A tyrosine in a loop, next in sequence to a phenylalanine on a strand, is the landmark of this site on a bacterial YdhG-like domain-containing protein. The site extends across neighbouring strands and takes in a second loop tyrosine and several charged residues. The binder was a helical miniprotein of 84 residues. Every structure and binding effect described here was predicted by computation, and none was measured.

Target sequence: MPEKKPTKDPAAAVVEKIASYPAPYDAVGKRLHEVILEAAPELQPRLFYGMPGYAKGKGPILCHFIAEKYISFGLSEKANVVAGEGASDKLMPSGWFLTELDDATEKRISEIVRQAVQ

Starting binder: SEAMFRRLVRMMKKLIKLFKKVNPKMAENVKDALPEFKEKMAATDDPKEKEEILSWTQTYVNFMIPNLLRDAGPNAEETQAALN

In silico complex, binder last:
Amino acid sequence: MPEKKPTKDPAAAVVEKIASYPAPYDAVGKRLHEVILEAAPELQPRLFYGMPGYAKGKGPILCHFIAEKYISFGLSEKANVVAGEGASDKLMPSGWFLTELDDATEKRISEIVRQAVQ
Amino acid sequence: SEAMFRRLVRMMKKLIKLFKKVNPKMAENVKDALPEFKEKMAATDDPKEKEEILSWTQTYVNFMIPNLLRDAGPNAEETQAALN
């Protein structure tokens, strides 16, 4: 697993990284962090090559994001990547750009994360 | 393989150069990540660990390319050609 040897708490390192993002992505990123952990409380945050990353315990990173001009949110190859709810095709998306979190976006991210951890 | 990893490292160096033009902070993010990939690969002789690091390096590169192309805007086609 990729990791930087932190001097302290891996979850605190993720929160600090998110706080360092340029506005408004410090705030949007903080909310995204909360949405991920609320959707799958078994996830533990840690840095993934300098990015907020989320894994079950010491397991592999399942999802991650980075923000500079927008948020890029992605699933790793270890995540359970599935077609969108109600989809009639075989596409299994695993990466998204976003600039804000409204209720519909949070709901969709929650569903994605719940499935990713299966 | 070591050859595939070297190719991915070269790709990351291209990402750094190309990002400097369109998103200097993203260039710094990739520049900071690159030594971590190299250090982890150098620190192990275990073939399973090597394959895992290779896979994560590929994941990172694949994650960053769409960001570069989005940031390149009207120059996306030229930027894609420079990656190839």

In the starting model, the binder's second helix lay against the target's Tyr49, Ile66 and Glu68. Its third helix ran from Trp56, beside target Phe48, past Tyr60 and Phe63 to Arg70 and Asp71, beside target Tyr70. Each trial edited the running best, which at first was this design.

Trial 1, R7Y+W56D, was predicted to be beneficial. Binder position 7, in the first helix, had no lasting target contact as either residue. In the third helix, Trp56 had rested against the target's Phe48, Pro60, Ser76 and Lys78, whereas the smaller Asp56 touched Phe48 and Tyr49. Binder Thr59 newly reached target Phe48, His64 and Ser76, so removing the bulky indole may have let the helix settle closer. Neither edit was tested alone, and both were carried forward.

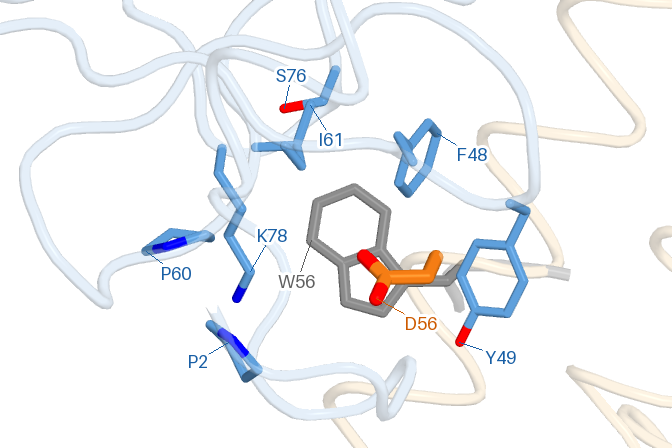
W56D near target Phe48, Tyr49, Pro60, Ser76 and Lys78, with the old side chain gray, the new one orange and target residues blue. Throughout, dashed lines are the polar contacts of just the one model drawn; the text follows the consensus of the predictions, so the two can differ.

Trial 2, R70K, was neutral in silico and was not kept. Lysine in the binder's third helix lay against the target's Tyr70 and Phe97 just as arginine had. Both offer a long, flexible chain with a positive tip, which suggests that these rings did not specifically need the guanidinium group.

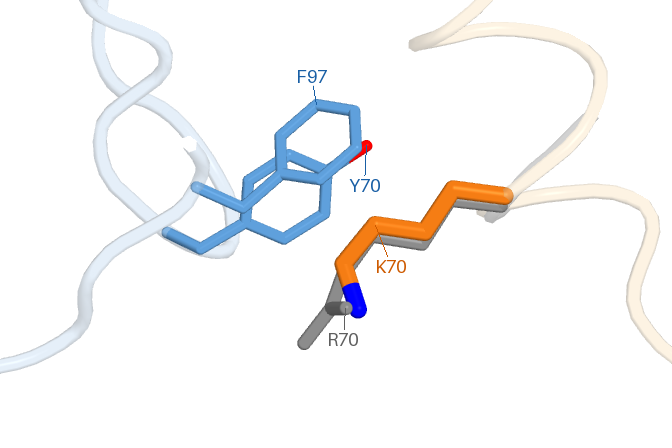
R70K beside the target's Tyr70 and Phe97.

In trial 3, V22L+R70H underperformed the running best in silico. Binder His70 still met target Tyr70 and Phe97. At the end of the first helix, however, Leu22 lacked the backbone hydrogen bond that Val22 had made to target Lys69. Binder Asn23 also left Lys69, and Met26 and Asn29 left target Glu68, although Ala33 reached Tyr49. This edge of the interface seemed to have loosened, but the edits could not be judged separately.

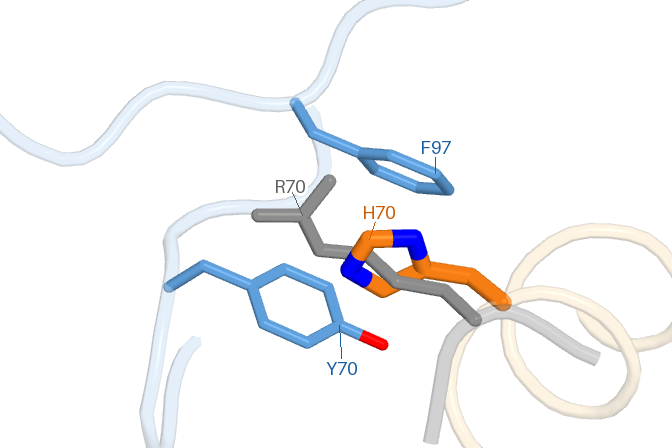
R70H with target Tyr70 and Phe97.

Trial 4, F63D, brought a large predicted loss. In the running best, Phe63 of the binder's third helix covered the target's Met51, His64, Ile66, Ser72, Phe73 and Gly74. Aspartate touched only His64, to which it hydrogen-bonded, and binder Thr59 lost its own contact with that histidine. A new polar bond was probably poor compensation for uncovering this strand surface and placing a charge near its nonpolar side chains.

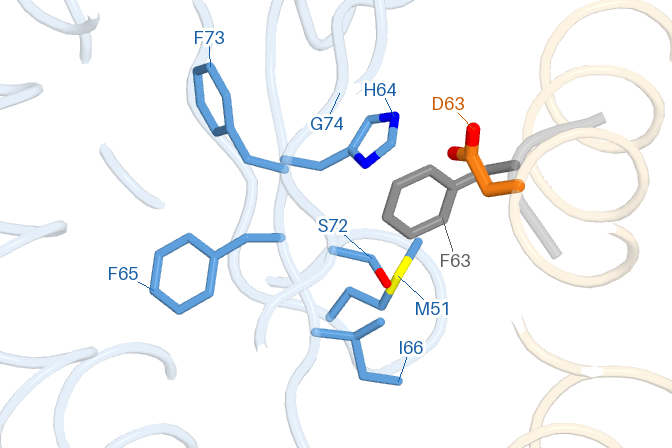
F63D over the target's Met51, His64, Ile66, Ser72, Phe73 and Gly74.

With Y60R in trial 5, the design was far less likely to bind, by the model. Binder Tyr60, in the third helix, had lain against target Tyr49 and Met51. Arginine reached both and added a hydrogen bond to the Tyr49 backbone. Elsewhere, contacts with target Tyr49 were gained, those with Glu68 were rearranged, and some with Ile66 and Lys69 disappeared. These shifts did not clearly explain so large a loss, but a flat ring plausibly suited this greasy spot better than a flexible, charged chain.

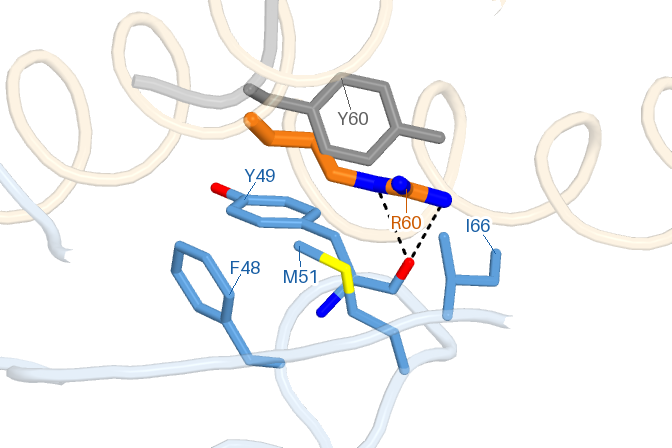
Y60R among target Phe48, Tyr49, Met51 and Ile66.

Trial 6, F37W, was predicted to be deleterious. Either ring in the binder's second helix touched target Tyr49. With tryptophan, binder Ala33 and Thr57 engaged that tyrosine while Lys40 let go, and the contacts of binder Asn23 with target Lys69 and of Asn29 with Glu68 vanished. The larger ring may have nudged the helices out of position.

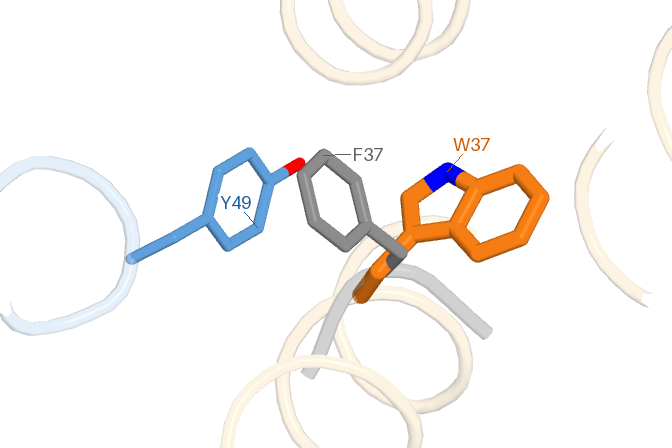
F37W next to the target's Tyr49.

Trial 7, T59D, was predicted to stabilize the complex and became the running best. Thr59, in the binder's third helix, had touched target Phe48, His64 and Ser76. Aspartate lay against Ser76 and Glu77 and hydrogen-bonded to the Glu77 backbone. A carboxylate is a good acceptor for a backbone NH, which may have outweighed the nearby negative charge of the glutamate. Around target Tyr49, binder Asn29 bonded to the backbone, Thr57 formed another hydrogen bond and Ala33 made contact. Binder Lys40 left Tyr49, and Met26 and Asn29 left target Glu68.

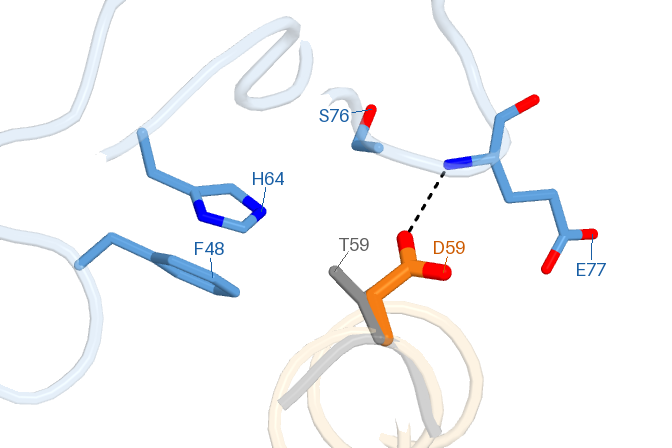
T59D with the target's Phe48, His64, Ser76 and Glu77.

Trial 8, A33Y+R70W, was predicted to destabilize the complex severely. In the binder's second helix, Tyr33 kept alanine's contact with target Tyr49 and extended to Gly50. In the third, Trp70 met target Tyr70 and Phe97, as arginine had. The contacts did not account for the outcome. Either large ring might have crowded its surroundings, and neither was tried alone.

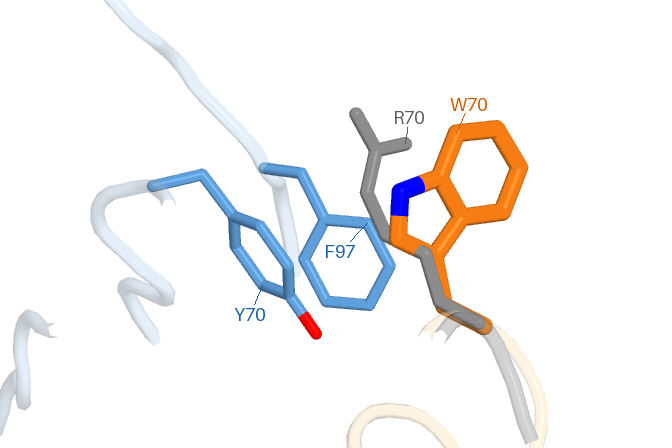
R70W against target Tyr70 and Phe97.

In trial 9, I53M+D71L gave a predicted loss. Both positions lay in the binder's third helix. Ile53 had only grazed target Tyr49, and methionine found no stable partner. Leu71 still rested on target Tyr70 but could not reproduce aspartate's hydrogen bond to it. Backbone bonds from binder Asn67 to Tyr70 and from Val22 to target Lys69 also went, as did the contact of binder Phe63 with target Phe73. A weaker hold on this loop was a plausible cause, though I53M may have contributed.

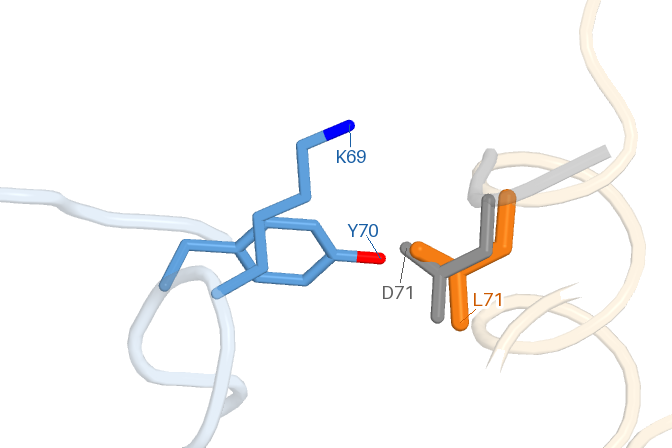
D71L beside the target's Lys69 and Tyr70.

Trial 10, D71V, also underperformed in silico, this time as a single edit. Valine only brushed target Tyr70, where aspartate had both packed and hydrogen-bonded, and binder Phe63 again lost target Phe73. The result suggested that the tyrosine was better served by a side chain able to reach it and accept a hydrogen bond.

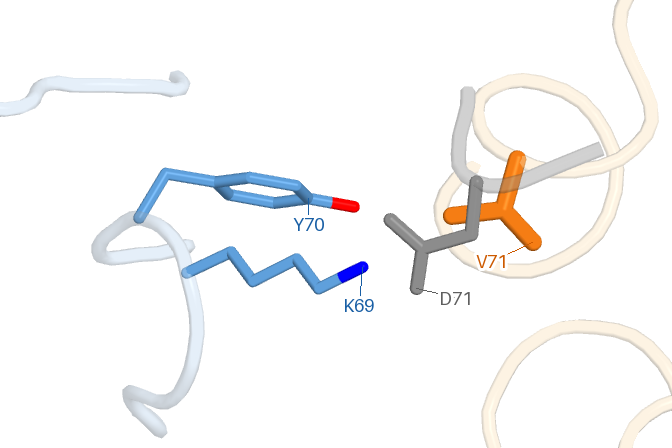
D71V near target Lys69 and Tyr70.

Trial 11, D59R+Y60P, was predicted to be strongly deleterious. The model could not place the binder reliably, so no new contacts could be read. The edits removed Asp59, which had bonded to the target's Glu77 backbone, and Tyr60, which by now touched target Phe48, Tyr49 and Met51. Proline lacks a backbone NH and may have distorted the third helix, but its effect could not be separated from that of the charge reversal.

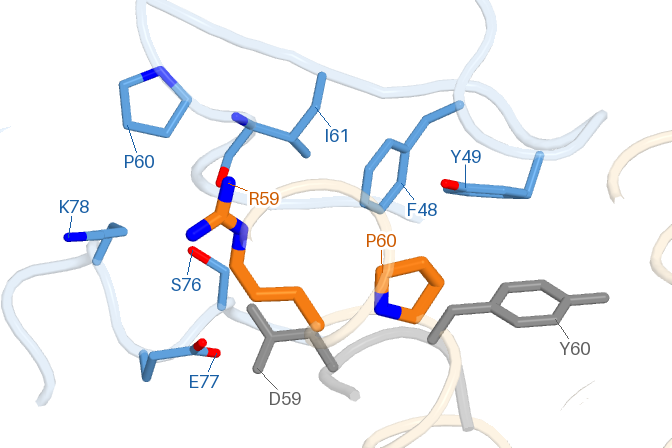
D59R+Y60P near the target's Phe48, Tyr49, Ser76, Glu77 and Lys78.

Trial 12, N29Y, left predicted binding essentially unchanged and was not adopted. In the binder's second helix, tyrosine kept the contact with target Ile66 but gave up asparagine's hydrogen bond to the Tyr49 backbone. Binder Met26 regained target Glu68. The bond was evidently dispensable, or was offset by the new packing.

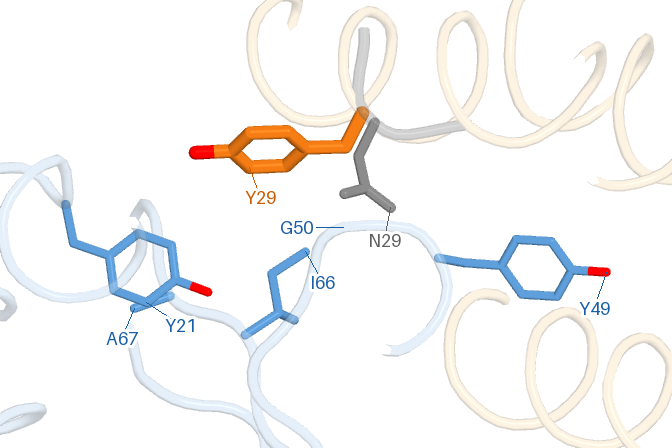
N29Y with target Tyr49, Gly50, Ile66 and Ala67.

The pair V22D+D71T in trial 13 made binding less likely, by the model. Binder Asp22 preserved the backbone bond to target Lys69, and binder Lys25 and Met26 gained backbone bonds to target Glu68. Thr71, however, scarcely reached target Tyr70 and made no hydrogen bond to it. This resembled the valine result, hinting that a short, branched hydroxyl could not replace the carboxylate, although V22D remained a possible cause.

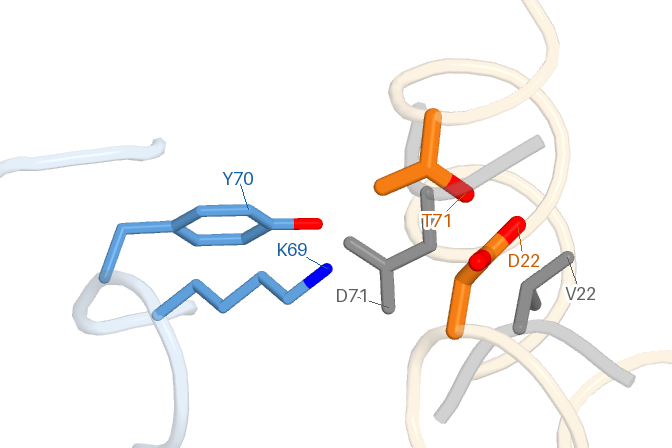
V22D+D71T beside the target's Lys69 and Tyr70.

Trial 14, F63N, was predicted to destabilize the complex. Of the broad target patch beneath the binder's phenylalanine, asparagine retained only His64. New contacts from binder Met64 to target Ile66 and from binder Asn67 to target Tyr70 did not make up the difference. Since an uncharged residue also fell short, the earlier aspartate result probably reflected lost coverage as well as charge.

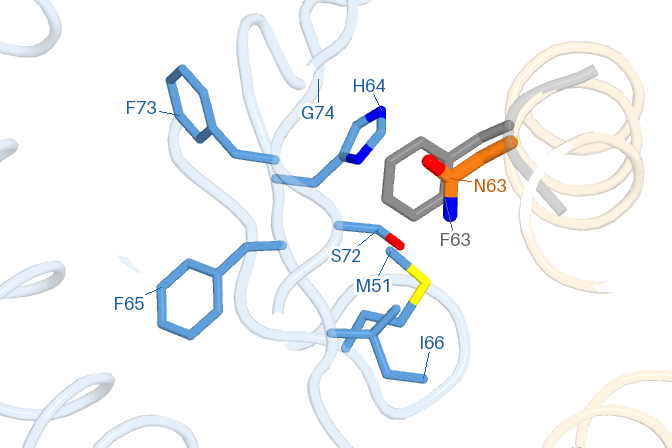
F63N above target Met51, His64, Ile66, Ser72, Phe73 and Gly74.

For trial 15, M26T, the prediction was neutral, and the running best stood. Met26 in the binder's second helix had leaned on target Ile66, while threonine made only glancing contact with Ile66 and Glu68. A salt bridge appeared between binder Asp71 and target Lys69. Either it compensated, or the methionine's packing had contributed little.

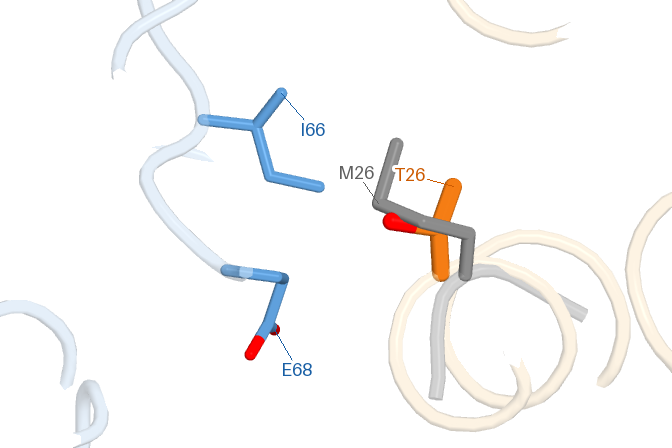
M26T near the target's Ile66 and Glu68.

Trial 16, K25N+F63L, came out as a predicted loss. In the binder's second helix, Asn25 stayed against target Glu68 and added a hydrogen bond, though it gave up lysine's complementary charge. Leu63 retained target Met51, His64 and Ser72 but missed Ile66, Phe73 and Gly74. Binder Asn29 lost target Tyr49 and Ile66, amid other rearrangements. Incomplete coverage would fit the other results at position 63, but the leucine was not tested by itself.

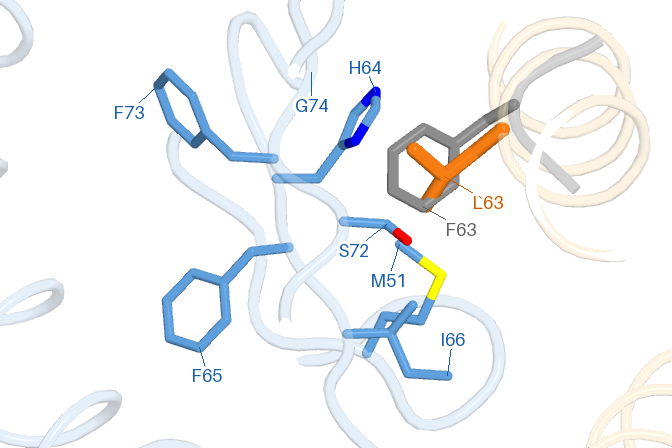
F63L facing target Met51, His64, Ile66, Ser72, Phe73 and Gly74.

Trial 17, A33I, performed about the same in silico and was not carried forward. Isoleucine in the binder's second helix touched target Tyr49, as alanine had. Binder Met12 and Lys40 also reached that tyrosine and Met64 met target Ile66, but the bonds from binder Val22 to target Lys69 and from Asn29 to the Tyr49 backbone were lost. Added packing and lost bonds may have cancelled out.

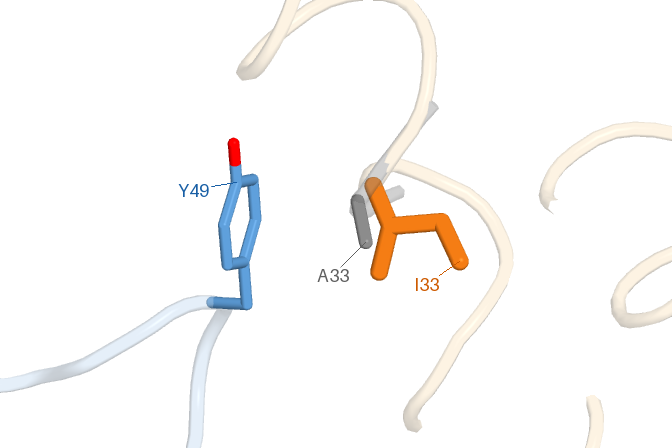
A33I against the target's Tyr49.

In trial 18, E36Y was predicted to be deleterious. Tyrosine replaced glutamate against target Tyr49, again from the second helix. Binder Asn29, Ala33 and Thr57 all lost their contacts with Tyr49, while Lys40 gained one and Met26 and Asn29 returned to target Glu68. These shifts largely undid those seen with T59D, suggesting that the new ring disturbed the arrangement around Tyr49.

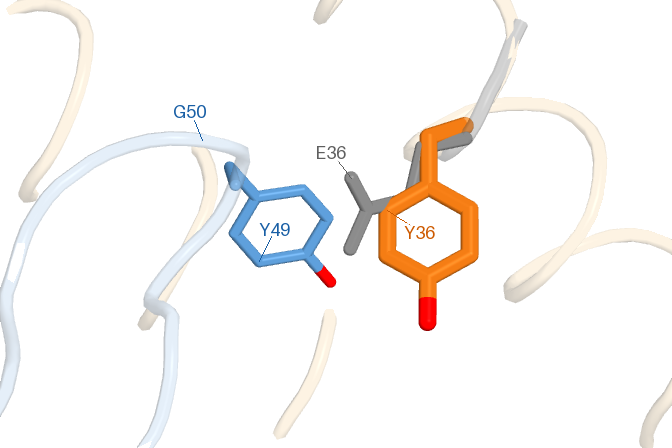
E36Y beside target Tyr49 and Gly50.

The best design overall was that of trial 7, carrying R7Y+W56D+T59D. It far outperformed the starting binder in silico, and its interface was modelled with confidence.

Final binder: SEAMFRYLVRMMKKLIKLFKKVNPKMAENVKDALPEFKEKMAATDDPKEKEEILSDTQDYVNFMIPNLLRDAGPNAEETQAALN

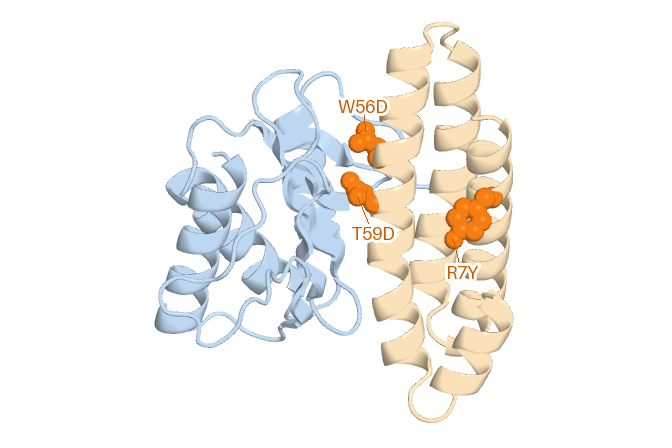
The final complex, with the target pale blue, the binder pale orange and side chains that differ from the start shown as orange spheres.

The predictions favored an interface built on the binder's third helix. They called for aromatic residues at its centre, with Phe63 spanning the strands around target Met51, His64 and Ile66, and Tyr60 against target Phe48, Tyr49 and Met51. On either side they favored aspartates, with binder Asp59 bonding to the target's Glu77 backbone and Asp71 to its Tyr70. The smaller Asp56 also belonged to the best design, though its benefit was seen only together with R7Y. Binder position 70 accepted arginine or lysine, and positions 26, 29 and 33 tolerated threonine, tyrosine and isoleucine, respectively, without a predicted gain.

The predictions argued against small polar residues at binder position 63, arginine at 60, and loss of the hydrogen bond at 71. Proline within the third helix was suspect, though never isolated. Target Tyr49 appeared best served by the side chains already around it, and larger rings at binder positions 36 and 37 were predicted to weaken binding.